# Mutating a minibinder against a bacterial FERM domain-containing protein

The target was a bacterial FERM domain-containing protein, possibly a single domain of it. Its binding site lay mostly on strands, with hydrophobic side chains bordered by charged loops and a short stretch of helix.

Target sequence: MTRTESLRVQRYLREKFGNEEFLVKERRPSDGTAEVLLGDEFMGVVYRDEDEGEISFAFHMTILDMDLPEMS

Starting minibinder, 86 residues: SNYRKIVNRLADLKDDAIEKLRSRGSPYAPRAEELQVEFNETAAEARATVDALEAAGGSDEELISEINSLIEKLIELYKIAHRLAQ

The predicted pose of the binder on its target:
């Protein structure tokens, strides 16, 4: 992902979720991927997807069982 | 395709986290070694599945489902390593 793409995805996440602590960090040189962090916590990976001339950005996130609250 | 790039990115992130755990003399160093083994095995399976998907022309639904599951497992393993390295 380019720096511009990462900043646009970052703004989208911050606005959509109402949280300015979202950070999208691309790799240099660009490989079409970026880390997604919330503060210091790694949330997942976003990658640029290009199928049939359509560009999208897929965010893969895994929630650890140990992070889930206990329910009675 | 992009799946291989994601697997490679996760592998590099995992290497950074494991190196932090080793270099700091962390009490989690034995667990870091277990995570490394699990990660490397899962990553090898993911790369093989990506190769098979490319050989099938990129549209095999079962292979796509499998690679997505393997990528989610790699993310899980890295999240644990990253947290321990904090």
């Amino acid at each position: 992902m380019t720096r511009t793409e990462s900043l646009r995805v970052q703004r989208y996440l911050r606005e959509k979720f109402g949280n300015e602590e979202f950070l999208v960090k691309e790799r240099r040189p660009s490989d079409g991927t970026a880390e997604v962090l919330l503060g210091d916590e790694f949330m997942g990976v976003v990658y640029r997807d290009e199928d049939e001339g359509e560009i999208s950005f897929a965010f893969h996130m895994t929630i650890l069982d140990m992070d889930l609250p206990e329910m009675s | 395709s992009n799946y291989r790039k994601i697997v490679n990115r996760l592998a590099d992130l995992k290497d950074d986290a494991i190196e932090k755990l080793r270099s700091r003399g962390s009490p989690y160093a034995p667990r870091a070694e277990e995570l490394q083994v699990e990660f490397n095995e899962t990553a090898a399976e993911a790369r093989a599945t990506v190769d098979a998907l490319e050989a099938a022309g990129g549209s095999d639904e079962e292979l796509i489902s499998e690679i997505n599951s393997l990528i989610e497992k790699l993310i899980e393993l890295y999240k644990i390593a990253h947290r321990l390295a904090q």

Binder helix 1 lay across target R27, T33, E35, V45 and Y47, while helix 3 ran past target E41, F42, H60, T62, L64 and D67. All structures and binding outcomes here were computed, not measured. Residues belong to the binder unless marked as the target's.

## Trial 1: N2E and D12W

Together, N2E and D12W scored below the starting design and were dropped. N2 had touched target Y47 and hydrogen-bonded to the backbone of target R48, while D12 had formed a salt bridge with target R27. Neither replacement could be placed reliably, so the contacts did not explain the result.

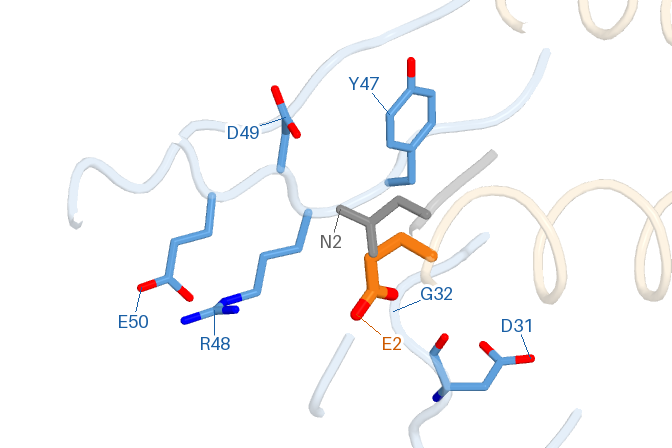
N2E near target D31, Y47 and R48, with the old side chain gray, the new one orange and target residues blue. Each close-up shows one of several predicted models, with close polar atoms joined by dashes; the text follows the consensus of the predictions, so the two can differ.

## Trial 2: D12F

D12F scored about level with the starting design and was not kept. The salt bridge to target R27 disappeared, and the phenylalanine found no lasting partner. That ion pair apparently contributed little, or new contacts elsewhere offset its loss.

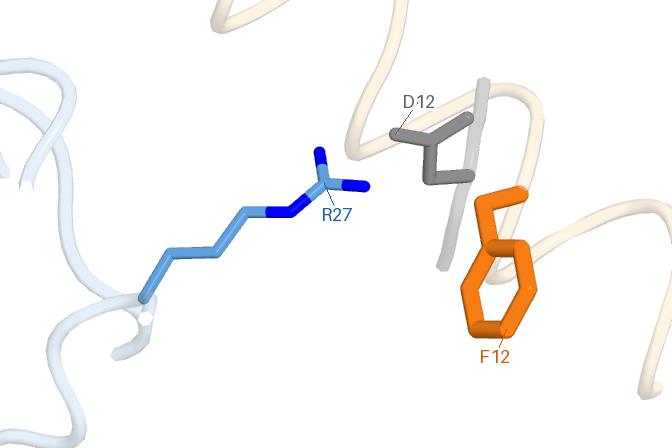
D12F beside target R27.

## Trial 3: I6V

I6V was predicted to improve binding and became the running best. Valine rested against target Y47, as isoleucine had, while helix 3 gained contacts with target H60, M61 and T62. The smaller side chain may have let both helices settle closer to the strands.

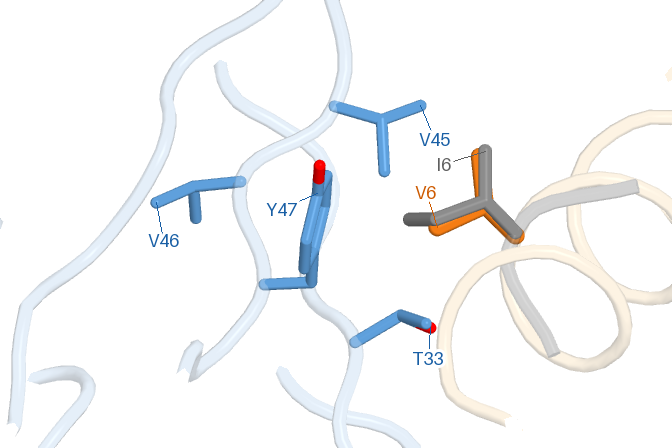
I6V with target T33, V45 and Y47.

## Trial 4: Q86V

Q86V scored below the running best. The terminal glutamine had hydrogen-bonded to the backbone of target D40, whereas valine made no persistent contact. H82 also lost its contact with target F42, suggesting that the polar side chain helped tether this end of the binder.

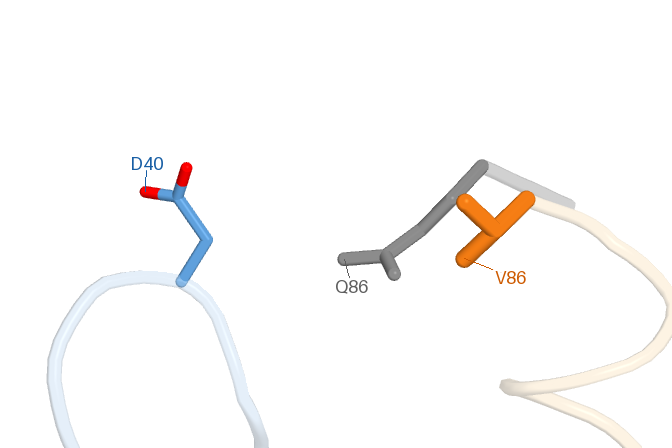
Q86V beside target D40.

## Trial 5: H82F

H82F was predicted to impair binding. Both rings lay against target F42, but with phenylalanine, R83 lost its salt bridge to target E41 and E76 parted from target L64. The larger, nonpolar ring may have shifted helix 3.

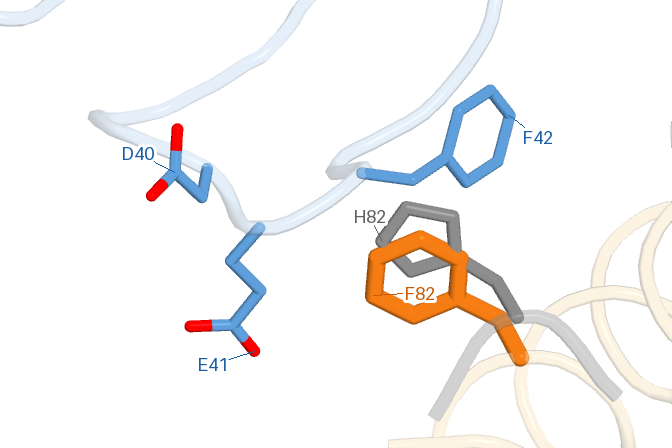
H82F with target D40, E41 and F42.

## Trial 6: R9F

The R9F variant was predicted to bind more tightly and became the running best. On helix 1, arginine had made salt bridges with target D31 and E35 and hydrogen bonds with target K25 and T33. Phenylalanine instead nestled among target R27, T33, A34, E35 and V45. Burying a ring there probably outweighed polar bonds that had to compete with water. Nearby, D12 switched its salt bridge from target R27 to target R28, and D16 paired with target R27.

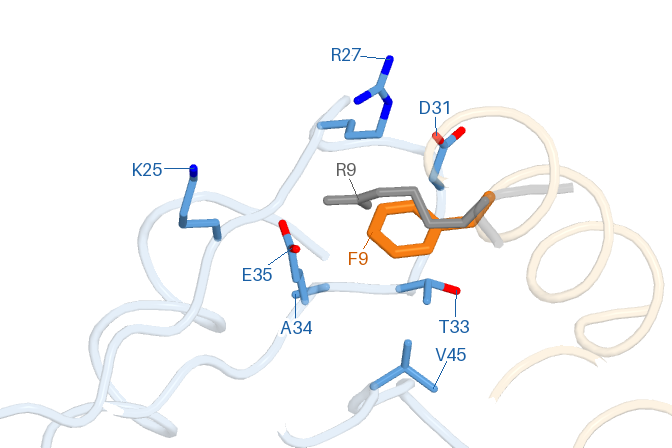
R9F among target R27, T33, A34, E35 and V45.

## Trial 7: K5N

K5N scored above the running best and was carried forward. Both side chains touched target D31, and N2 gained a hydrogen bond to the backbone of target G32. The shorter amide may have fitted this target loop better than the flexible lysine.

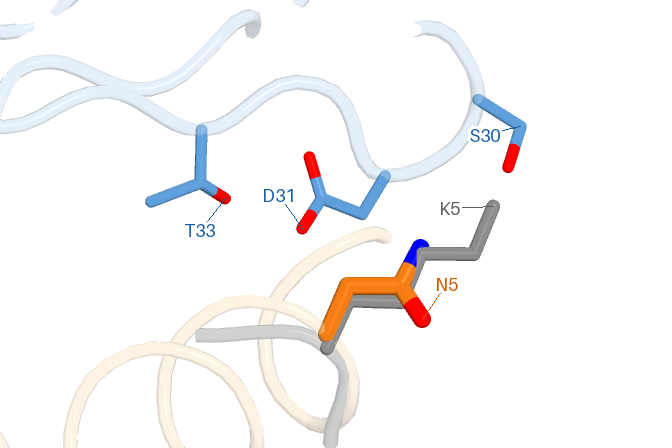
K5N near target S30, D31 and T33.

## Trial 8: K79Q

K79Q was predicted to destabilize the complex severely. Glutamine preserved the contacts with target F42 and L64 and the hydrogen bond to the backbone of target T62. However, it lost lysine's salt bridge with target E41 and its bond to the backbone of target F42, and R83 also separated from target E41. The positive charge therefore seemed central to anchoring helix 3.

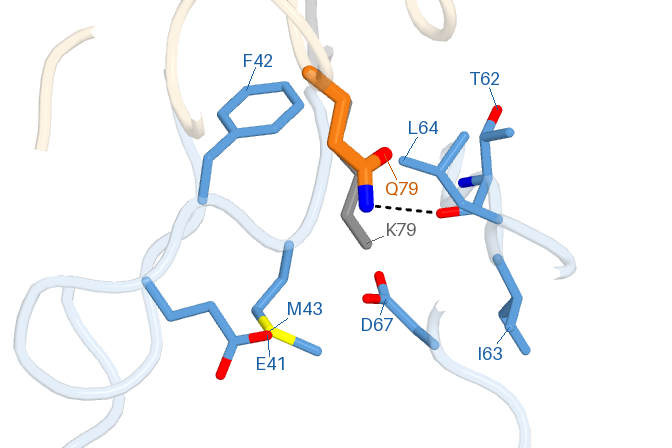
K79Q among target E41, F42, T62 and L64.

## Trial 9: E72G

E72G was predicted to stabilize the complex and became the running best. Glutamate had only grazed target H60 and T62, whereas the glycine backbone hydrogen-bonded to target T62, a bond also seen in the starting design. I71 reached target H60, and L10 regained target V45. Glycine usually costs helix stability, but a closer approach may have repaid that cost.

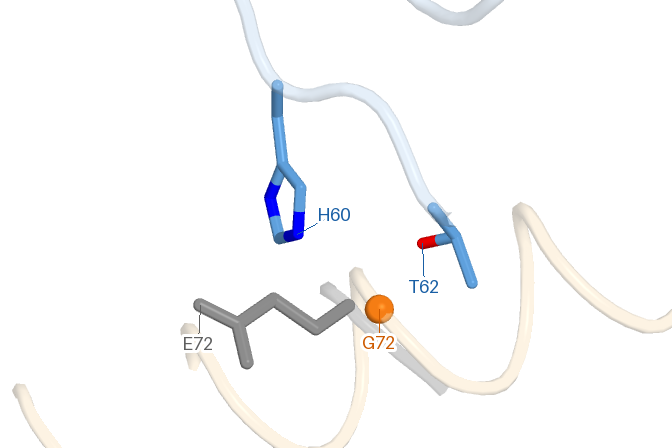
E72G beside target H60 and T62.

## Trial 10: V6F

V6F scored far below the running best. The ring extended beyond target Y47 to target T33 and V45, but N2 lost its hydrogen bonds to the backbone of target D31, G32 and R48. Added bulk probably pried the start of helix 1 away, consistent with valine's earlier advantage over isoleucine.

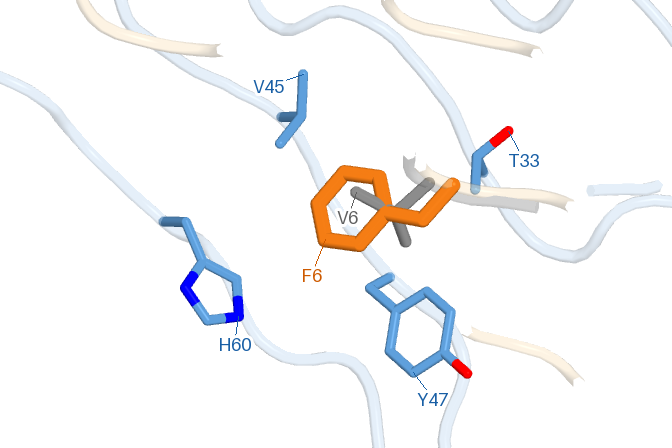
V6F with target T33, V45, Y47 and H60.

## Trial 11: R83N

With R83N, the binder was predicted to bind more weakly. Arginine had formed a salt bridge with target D67, while asparagine merely brushed target L64 and D67. The end of helix 3 appeared to need length and positive charge to engage this acidic edge.

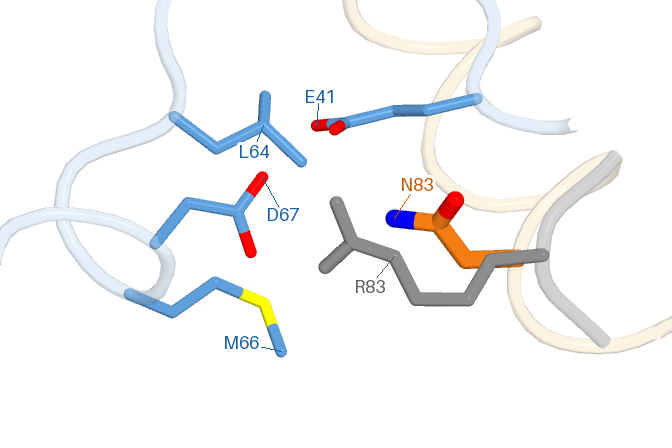
R83N near target E41, L64 and D67.

## Trial 12: F9A and R83H

Combining F9A with R83H was predicted to impair binding greatly. Alanine vacated the patch that F9 had covered, keeping only a faint contact with target T33. Histidine leaned on target M66 and did not retain the salt bridge to target D67. Both losses plausibly mattered, but their shares could not be separated.

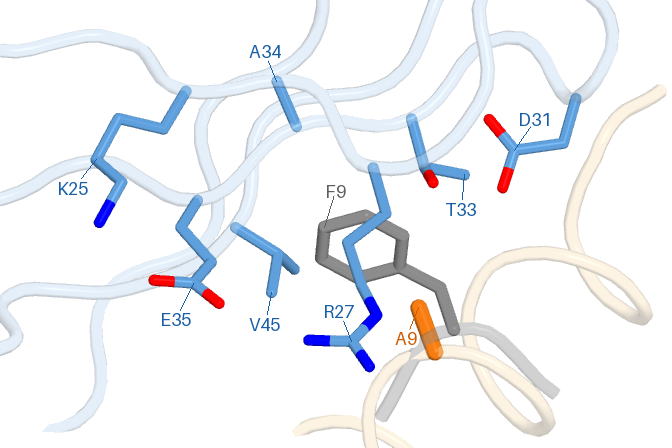
F9A among target R27, T33, A34, E35 and V45.

## Trial 13: H82M

H82M scored below the running best. Histidine had rested against target E41 and F42, but methionine held no stable contact, and Q86 lost its bond to target D40. Taken with H82F, this suggested that a compact, polar ring suited the position better than a hydrophobic side chain.

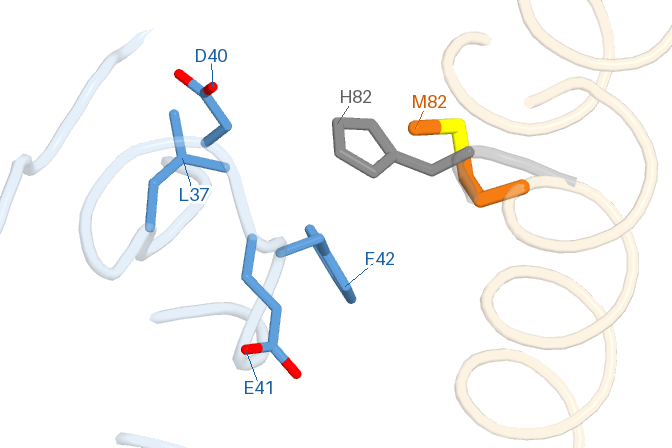
H82M with target L37, D40, E41 and F42.

## Trial 14: G72K

G72K was predicted to destabilize the complex sharply. Lysine lay against target H60, but the backbone hydrogen bond to target T62 vanished. I71 lost target H60, and I75 lost target T62. Since glycine outscored both glutamate and lysine, crowding seemed a likelier cause than the sign of the charge.

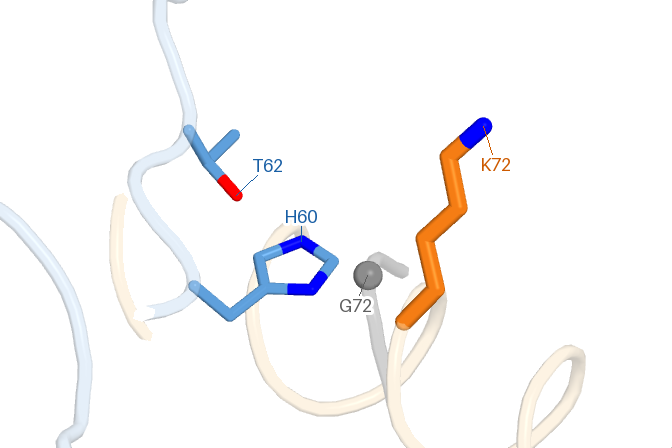
G72K beside target H60 and T62.

## Trial 15: E76D

The E76D variant was predicted to bind more weakly. Aspartate stayed against target L64 and added a hydrogen bond to target T62, but G72 lost its own bond to that residue, and L10 and I71 lost contacts. The shorter acid may have made its new bond at the expense of the overall fit.

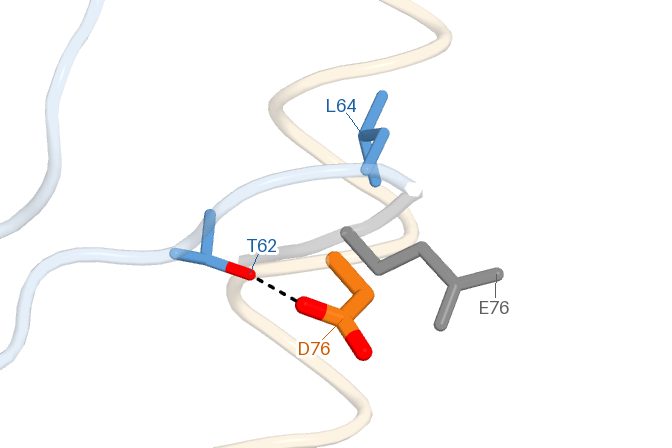
E76D with target T62 and L64.

## Trial 16: S23E

S23E left predicted binding essentially unchanged and was not kept. Neither serine nor glutamate engaged the target from this part of helix 1, which probably explained why the added charge was tolerated.

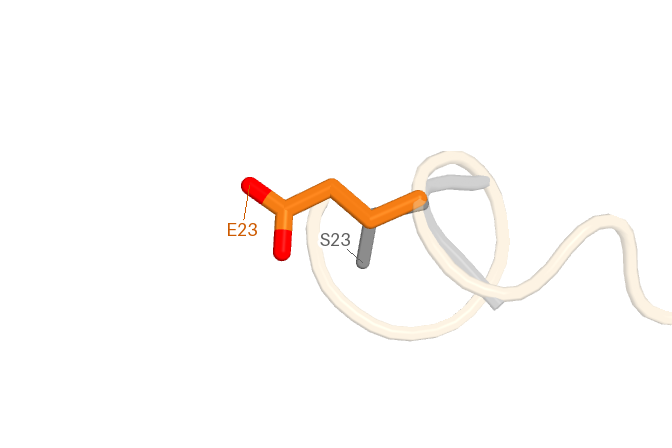
S23E, with no target residue near enough to be drawn.

## Trial 17: V6F and Y78F

The pair V6F and Y78F scored far below the running best. F78 kept tyrosine's contact with target F42. F6 again spread over target T33, V45 and Y47, and N2 again lost its bonds to target D31, G32 and R48. Trial 10 suggested that V6F could account for the drop, leaving the effect of Y78F unknown.

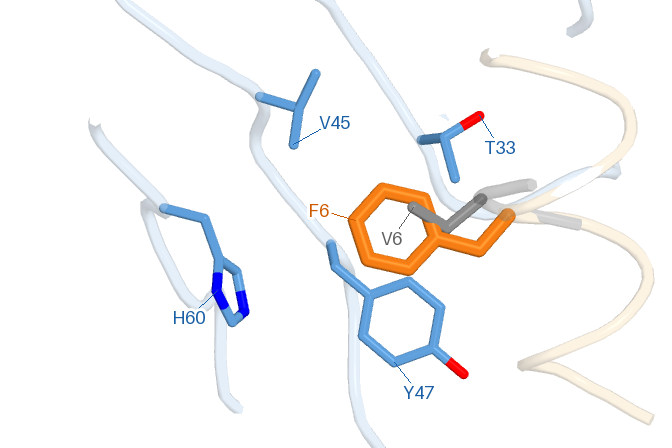
V6F near target T33, V45, Y47 and H60.

## Trial 18: N2P and N68L

N2P with N68L was predicted to improve binding, and both entered the running best. Proline traded asparagine's hydrogen bonds for contact with the ring of target Y47, while N5 picked up a bond to the backbone of target D31. L68, like N68, only skimmed target Y47 and H60. Proline often suits a helix's first turn and may have helped here, but neither mutation was tested alone.

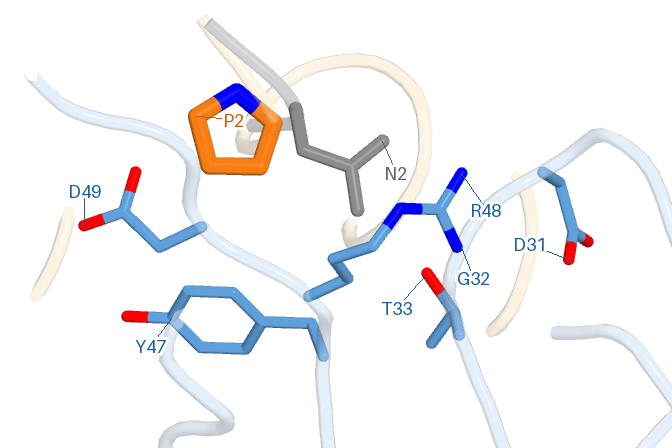
N2P near target D31, G32, Y47 and R48.

## Trial 19: N5D and R83E

N5D and R83E together scored below the running best. D5 still touched target D31 but no longer hydrogen-bonded to its backbone, and E83 lost the salt bridge to target D67. Each mutation put an acid near a target acid, so repulsion at either site could have contributed.

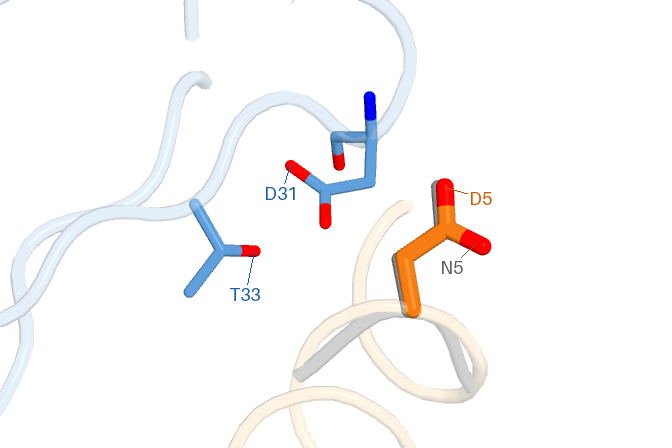
N5D beside target D31 and T33.

## The overall best design

The best design came from trial 18 and carried N2P, K5N, I6V, R9F, N68L and E72G. It scored far above the start, and its interface was modelled with confidence.

Final sequence: SPYRNVVNFLADLKDDAIEKLRSRGSPYAPRAEELQVEFNETAAEARATVDALEAAGGSDEELISEILSLIGKLIELYKIAHRLAQ

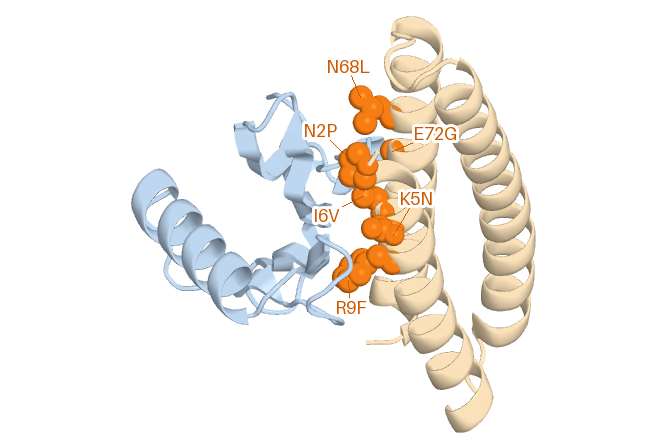
The final complex, with the target pale blue, the binder pale orange and side chains that differ from the start as orange spheres.

## What this target wants from a binder

On helix 1, the predictions favored an aromatic ring at position 9, covering the patch around target T33, A34 and V45, and a small hydrophobic residue at position 6, against target Y47. A neutral amide at position 5 suited target D31. Proline at position 2 was favored in combination with leucine at 68.

On helix 3, they favored glycine at position 72, close to target T62, and long, positive side chains at 79 and 83, facing the acidic edge formed by target E41 and D67. Glutamate was preferred at 76, histidine at 82 beside target F42, and glutamine at the terminal position 86, within reach of the backbone of target D40.

The largest predicted penalties came from bulk at position 6, lysine at 72, loss of the charge at 79, and the joint removal of F9 and R83. The predictions favored avoiding those changes and placing a large hydrophobic side chain only where the target appeared to have room for it.